Editing a nanobody against a cyanovirin-N homolog

The target is the cyanovirin-N homolog from Tuber borchii: MSYADSSRNAVLTNGGRTLRAECRNADGNWVTSELDLDTCIGNPNGFLGWGMQNFSHSSEDIKLEEGGRKLTCRPKTVDGGFRERQGIDLNRIQNVNGRLVFQ

The starting nanobody, numbered sequentially along its chain, is: EVQLVESGGGLVQPGGSLRLSCAASGFTFSEAIMSWVRQAPGKGLEWVATIDEDGSKTDYVDSVKGRFTISRDNAKKSLYLQMNSLRAEDTAVYYCAAHARDSGRGDYYTFYRGQGTLVTVSS

Predicted starting complex, target first:
């Protein structure tokens, strides 16, 4: 289950660190919501990981793909290079009554 | 279903040693890149170490280099962290993490994390 099942017009803002979408709430109304992905995604040595922080500080070319269901980028490794494009499924982000929440 | 089960945590005095283990199932262990991450009280998750699929390349955060050794046994589907010369700042919940190829997709890795095992370094 993903926020994308009940949300539309998902985009990245702030250089790719912020997810913004129109999320349907319990009343059926569309509410704009944002989530700072640096609060819930990190860069463990050139990979992307949930429950970690600040992935955007060490990643290039941050994109949404697959209709907003995947975040992709080129994360930096501890050796100073960039790993080939990595992706993370945004299935840990839910629409809870019109709000994007990491769960 | 992917499962990662950590064990080996406990209370230890500064300068002591512990060895953490992680039993893995639900994915092709030998094709996954494995990590240890930790969470100190009141802080976010911190990456500690990574080991590649065959164990030939290891990487560590600077604060643990020379003290911690990551290793794996692909036949036993197990990941290990040998922690020596432990310090109070190493107190944390330690999590086994897997970067596993997505089922049906070879382009991306999926991040999995276990439930954690508590390591307390205190006099």

All structures and binding effects described here are computed, not measured.

Binder Lys57 in CDR2 forms a salt bridge with target Asp79. What's the verdict on phenylalanine in its place?

Prediction: Unfavourable, with far weaker binding. The mutant has no reliable pose, plausibly because an uncharged ring cannot replace the charge pair.

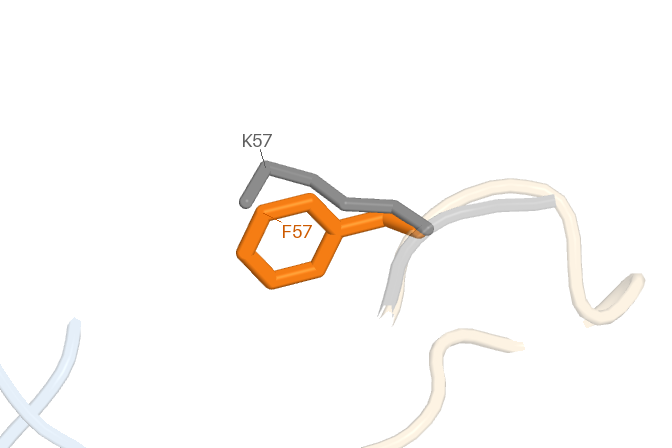
Phenylalanine (orange) in place of Lys57 (gray), with the old binder overlaid on the new pose and no target residue (otherwise blue) near enough to draw. Throughout, dashed lines are the polar contacts of just the one model drawn; the text goes by what most predictions agree on, which may be fewer bonds.

Binder Arg105 in CDR3 pairs with target Glu66 but lies near the positive Lys70. Does serine in its place favour or disfavour binding?

Prediction: It favours binding, and this mutant becomes the parent sequence, the base for further edits. Ser105 only grazes Lys70, perhaps easing repulsion. Binder Arg101 gains a salt bridge to target Glu84, while some packing against target Trp50 and Met52 is lost.

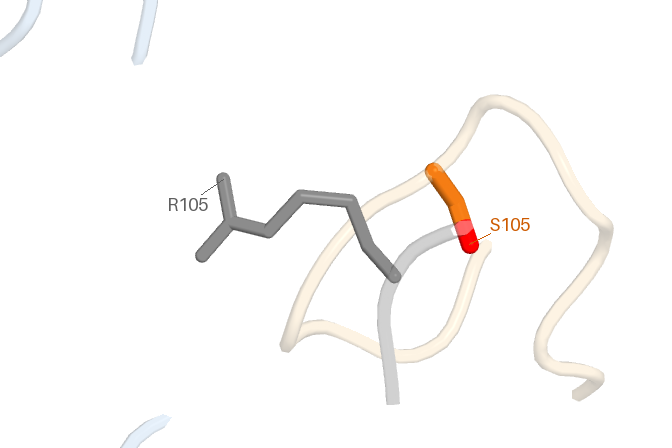
Serine in place of Arg105, with the old binder overlaid on the new pose and no target residue in range.

Binder Ile33 in CDR1 and Tyr109 in CDR3 both rest against target Phe47. Is binding lower or higher with histidine and asparagine in their respective places?

Prediction: Higher, and both edits join the parent sequence. His33 keeps the Phe47 contact, while Asn109 hydrogen-bonds to target Gln86 and, backbone to backbone, to Gly87. Either edit could be responsible.

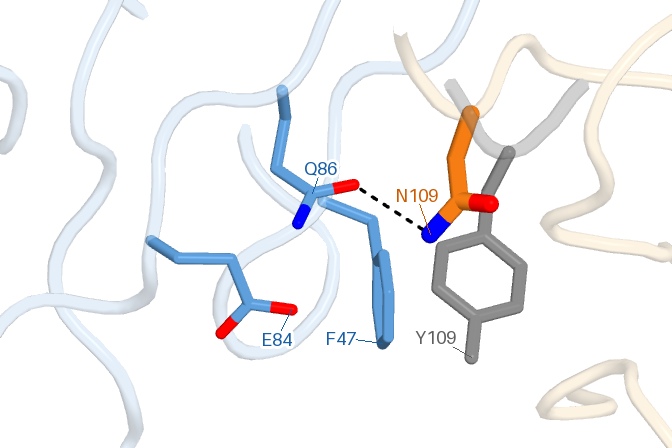
Asparagine in place of Tyr109, with target Phe47, Glu84 and Gln86.

In CDR3, Tyr108 hydrogen-bonds to target Glu65, Asn109 bonds to Gln86 and Gly87, and Phe111 covers Leu48, Gly49 and Trp50. What's the verdict on histidine, glutamine and methionine in their respective places?

Prediction: Unfavourable, with far weaker binding. His108 keeps tyrosine's packing but loses Glu65, Gln109 trades its hydrogen bonds for contact with target Phe47, and Met111 retains only Gly49. The lost bonds may matter, but the edits are not separated.

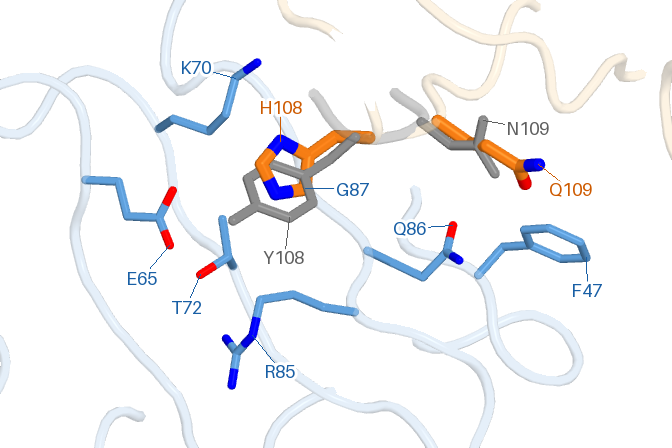
Histidine and glutamine in place of Tyr108 and Asn109, with target residues including Phe47, Glu65, Lys70 and Gln86.

Binder His33 touches target Phe47, and Asn109 bonds to Gln86 and Gly87. Do glycine at 33 and serine at 109 favour or disfavour binding?

Prediction: They strongly disfavour it. Gly33 hardly reaches Phe47, Ser109 keeps only the backbone bond, and binder Tyr108 loses Gln86 and Gly87. The smaller residues probably leave this patch underfilled.

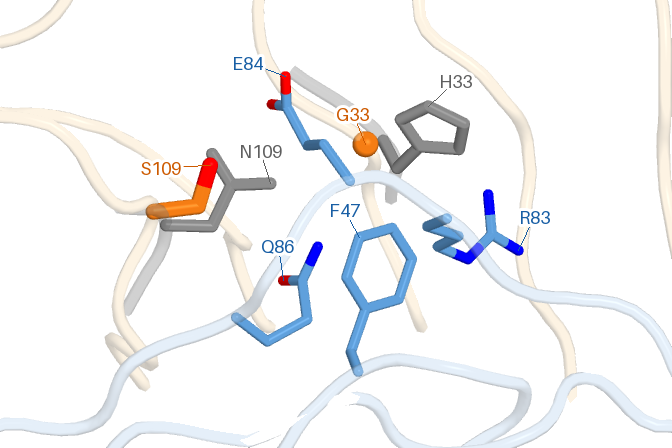
Glycine and serine in place of His33 and Asn109, with target Phe47, Arg83, Glu84 and Gln86.

Binder Asp59 in CDR2 hydrogen-bonds to target Asn45 and touches Val78, close to the negative Asp79. Is binding lower or higher with asparagine there, plus phenylalanine in place of His33 (on Phe47) and lysine in place of Asn109 (on Gln86 and Gly87)?

Prediction: Far lower. No dependable pose emerges, so contacts cannot identify the cause. Any relief of charge repulsion at 59 appears outweighed.

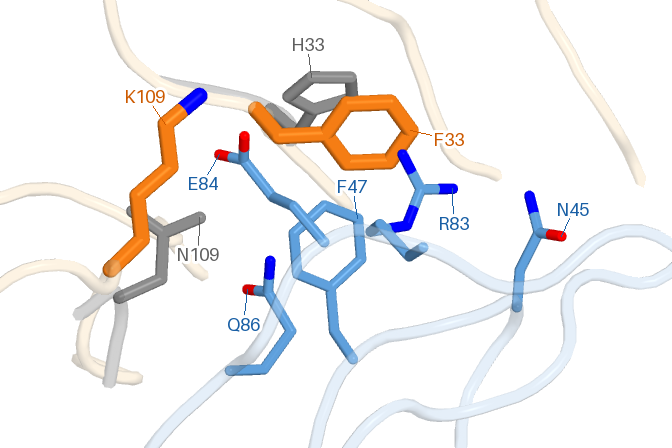
Phenylalanine and lysine in place of His33 and Asn109, with target Asn45, Phe47, Arg83, Glu84 and Gln86.

What's the verdict on valine alone in place of binder His33, which leans on target Phe47?

Prediction: Unfavourable, with weaker binding. Val33 still meets Phe47, but binder Asn109 loses its backbone bond to Gly87. Histidine's flat, polar ring may suit this setting better than a branched aliphatic group.

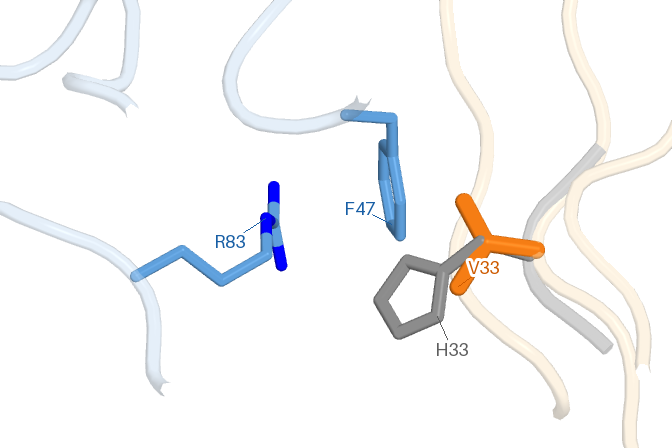
Valine in place of His33, with target Phe47 and Arg83.

Binder His33 and CDR3's His99 share target Phe47, and His99 also touches Pro44. Do methionine at 33 and isoleucine at 99 favour or disfavour binding?

Prediction: They disfavour it greatly, leaving the pose uncertain. This patch may need a particular shape as well as hydrophobicity, though neither edit can be blamed alone.

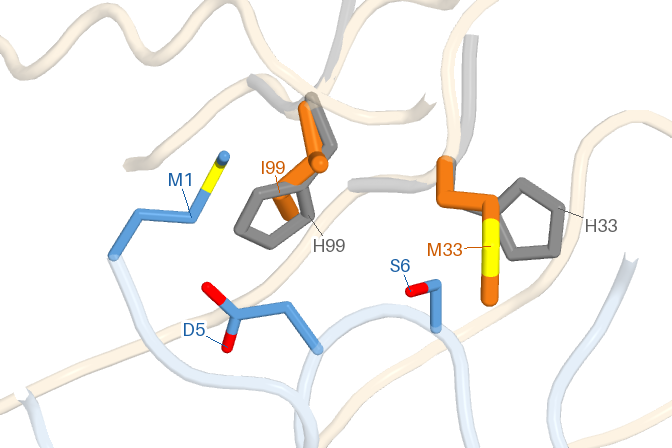
Methionine and isoleucine in place of His33 and His99, with the old binder overlaid on the new pose and target Met1, Asp5 and Ser6.

In CDR3, His99 contacts target Pro44 and Phe47, Tyr108 bonds to Glu65, and Thr110 bonds to the backbone of Asp89. Is binding lower or higher with valine, histidine and lysine in their respective places?

Prediction: Far lower. The mutant cannot be placed reliably, perhaps because several of the loop's supports change at once.

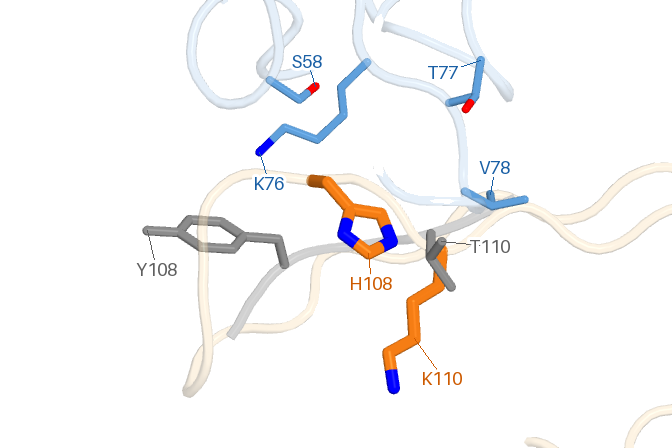
Histidine and lysine in place of Tyr108 and Thr110, with the old binder overlaid on the new pose and target Ser58, Lys76, Thr77 and Val78.

Binder Asn109 bonds to target Gln86 and Gly87. What's the verdict on restoring tyrosine in its place?

Prediction: Neutral. Binding is essentially unchanged, and the parent sequence stays. Tyr109 lies against target Phe47 and Glu84, so packing may offset the lost bonds. This suggests that His33 supplied most of the earlier joint gain.

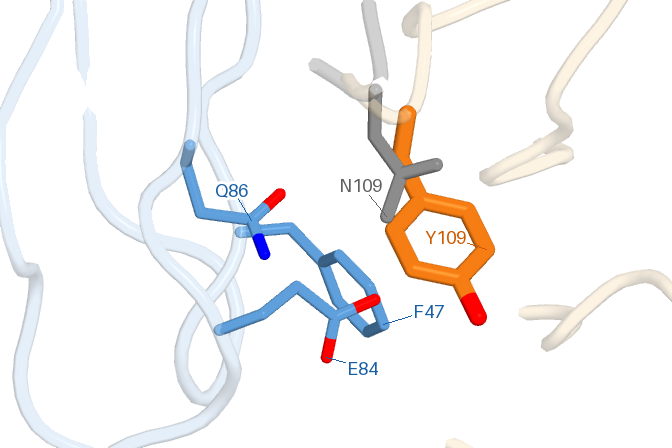
Tyrosine in place of Asn109, with target Phe47, Glu84 and Gln86.

Binder Thr110 hydrogen-bonds to the backbone of target Asp89. Does glutamate in its place favour or disfavour binding?

Prediction: It does neither, so threonine stays. Glu110 keeps that bond, touches target Ile88 and forms a salt bridge with Lys70. It also sits against the negative Asp89, which may cancel the benefit.

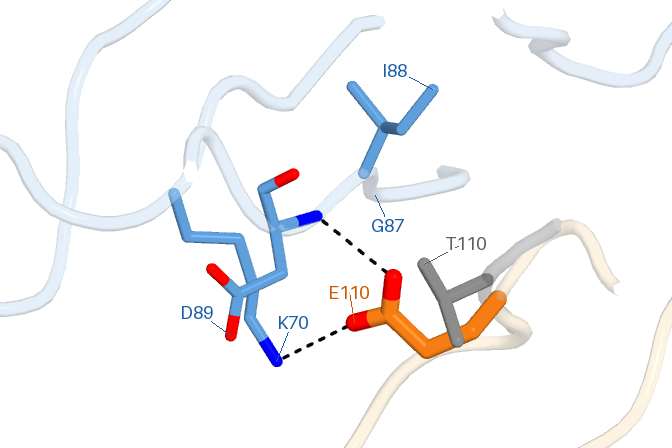
Glutamate in place of Thr110, with target Lys70, Gly87, Ile88 and Asp89.

Binder His33 and His99 meet target Phe47, while Phe111 covers Leu48 through Trp50. Is binding lower or higher with isoleucine at 33 and tyrosines at 99 and 111?

Prediction: Far lower, with no trustworthy pose. The starting design accommodates Ile33, so suspicion falls on the tyrosines, either of which might crowd the interface.

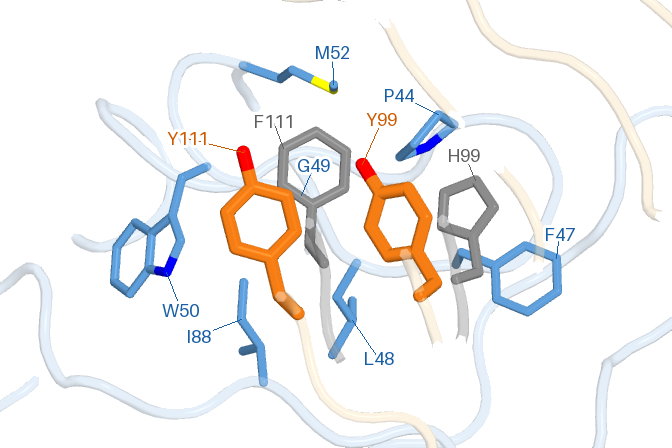
Tyrosines in place of His99 and Phe111, with target residues including Pro44, Phe47, Trp50 and Met52.

What's the verdict on methionine alone in place of binder Phe111, which covers target Leu48, Gly49 and Trp50?

Prediction: Neutral, with binding about the same, and the edit is not kept. Met111 touches target Gly49 and Met52, so a flexible hydrophobic chain seems adequate. The earlier loss involving Met111 therefore more likely reflects His108, Gln109 or the combination.

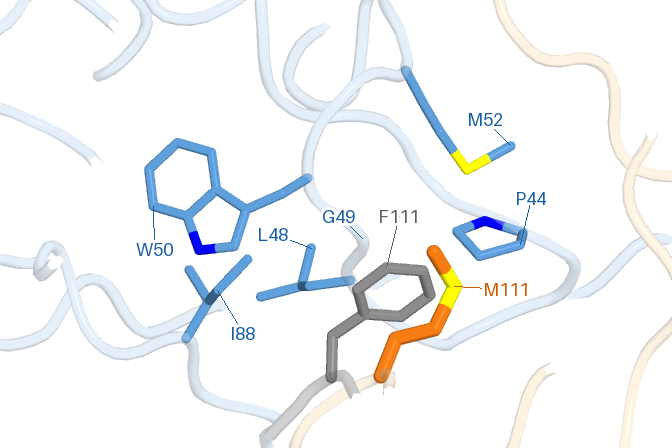
Methionine in place of Phe111, with target residues including Leu48, Gly49, Trp50 and Met52.

Binder His33 touches target Phe47, Asp52 in CDR2 has no lasting contact, and Ser105 brushes Glu66. Do valine, glutamate and arginine in their respective places favour or disfavour binding?

Prediction: They favour it slightly, and all three enter the parent sequence. Val33 stays on Phe47, Glu52 forms a salt bridge with target Arg83, and Arg105 makes no steady contact, apparently avoiding its earlier repulsion. Since valine alone is unfavourable, glutamate's longer reach is a plausible, though unisolated, source of the gain.

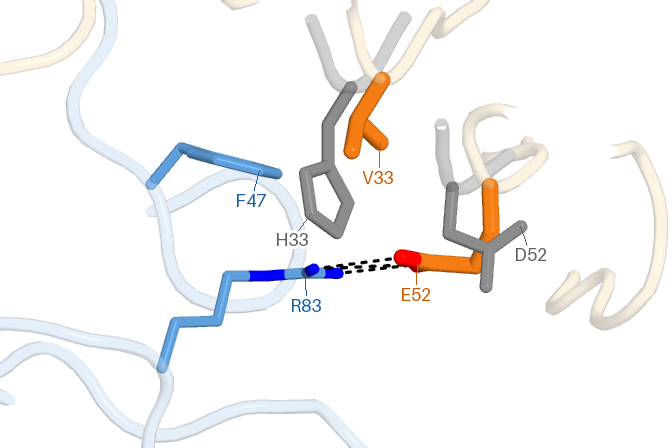
Valine and glutamate in place of His33 and Asp52, with target Phe47 and Arg83.

Binder Asn109 now touches target Phe47 and hydrogen-bonds to Glu84 and Gln86. Is binding lower or higher with tyrosine in its place?

Prediction: Neither; it is essentially the same, and asparagine stays. Tyr109 keeps only Phe47, and binder Tyr108 loses its bond to Glu65. Binder Leu45 gains a backbone bond to target Gln53 and Phe111 reaches Pro44, which may compensate.

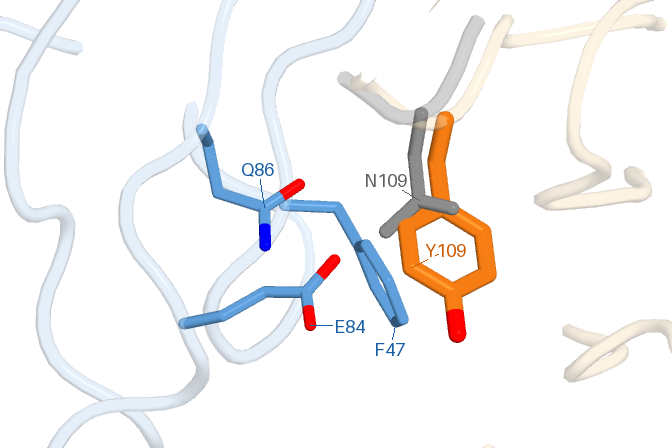
Tyrosine in place of Asn109, beside target Phe47, Glu84 and Gln86.

The best design has valine in place of Ile33, glutamate in place of Asp52 and asparagine in place of Tyr109. It is predicted to bind far better than the start, with a confidently modelled interface: EVQLVESGGGLVQPGGSLRLSCAASGFTFSEAVMSWVRQAPGKGLEWVATIEEDGSKTDYVDSVKGRFTISRDNAKKSLYLQMNSLRAEDTAVYYCAAHARDSGRGDYNTFYRGQGTLVTVSS

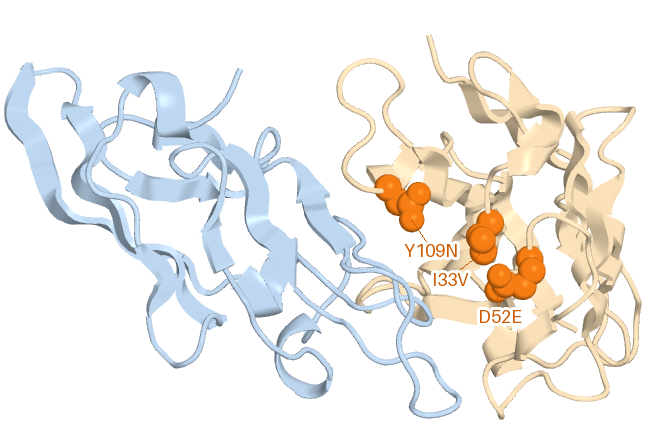
The final complex, with the target pale blue, the binder pale orange and the changed side chains as orange spheres.

The predictions favour a binder that covers target Phe47 and Pro44, using His99 and a side chain at 33: histidine, or valine when accompanied by Glu52 and Arg105. Framework Trp47 adds packing against target Pro44, Asn45 and Val78, and Leu45 against Gly51 and Met52. In CDR2, they favour complementary polar groups, with Lys57 facing target Asp79, Glu52 facing Arg83 and Asp59 bonding to Asn45.

In CDR3, they favour keeping Tyr108 across the target strands bearing Lys70, Thr72 and Gln86. Its neighbours are more tolerant: asparagine or tyrosine serves at 109, threonine or glutamate at 110, and phenylalanine or methionine at 111.

The clearest edit to avoid is phenylalanine in place of Lys57. Shrinking 33 and 109 together also gives much weaker predicted binding, as does every mutant replacing Asp59, His99 or Tyr108, although those three are only ever changed alongside other edits.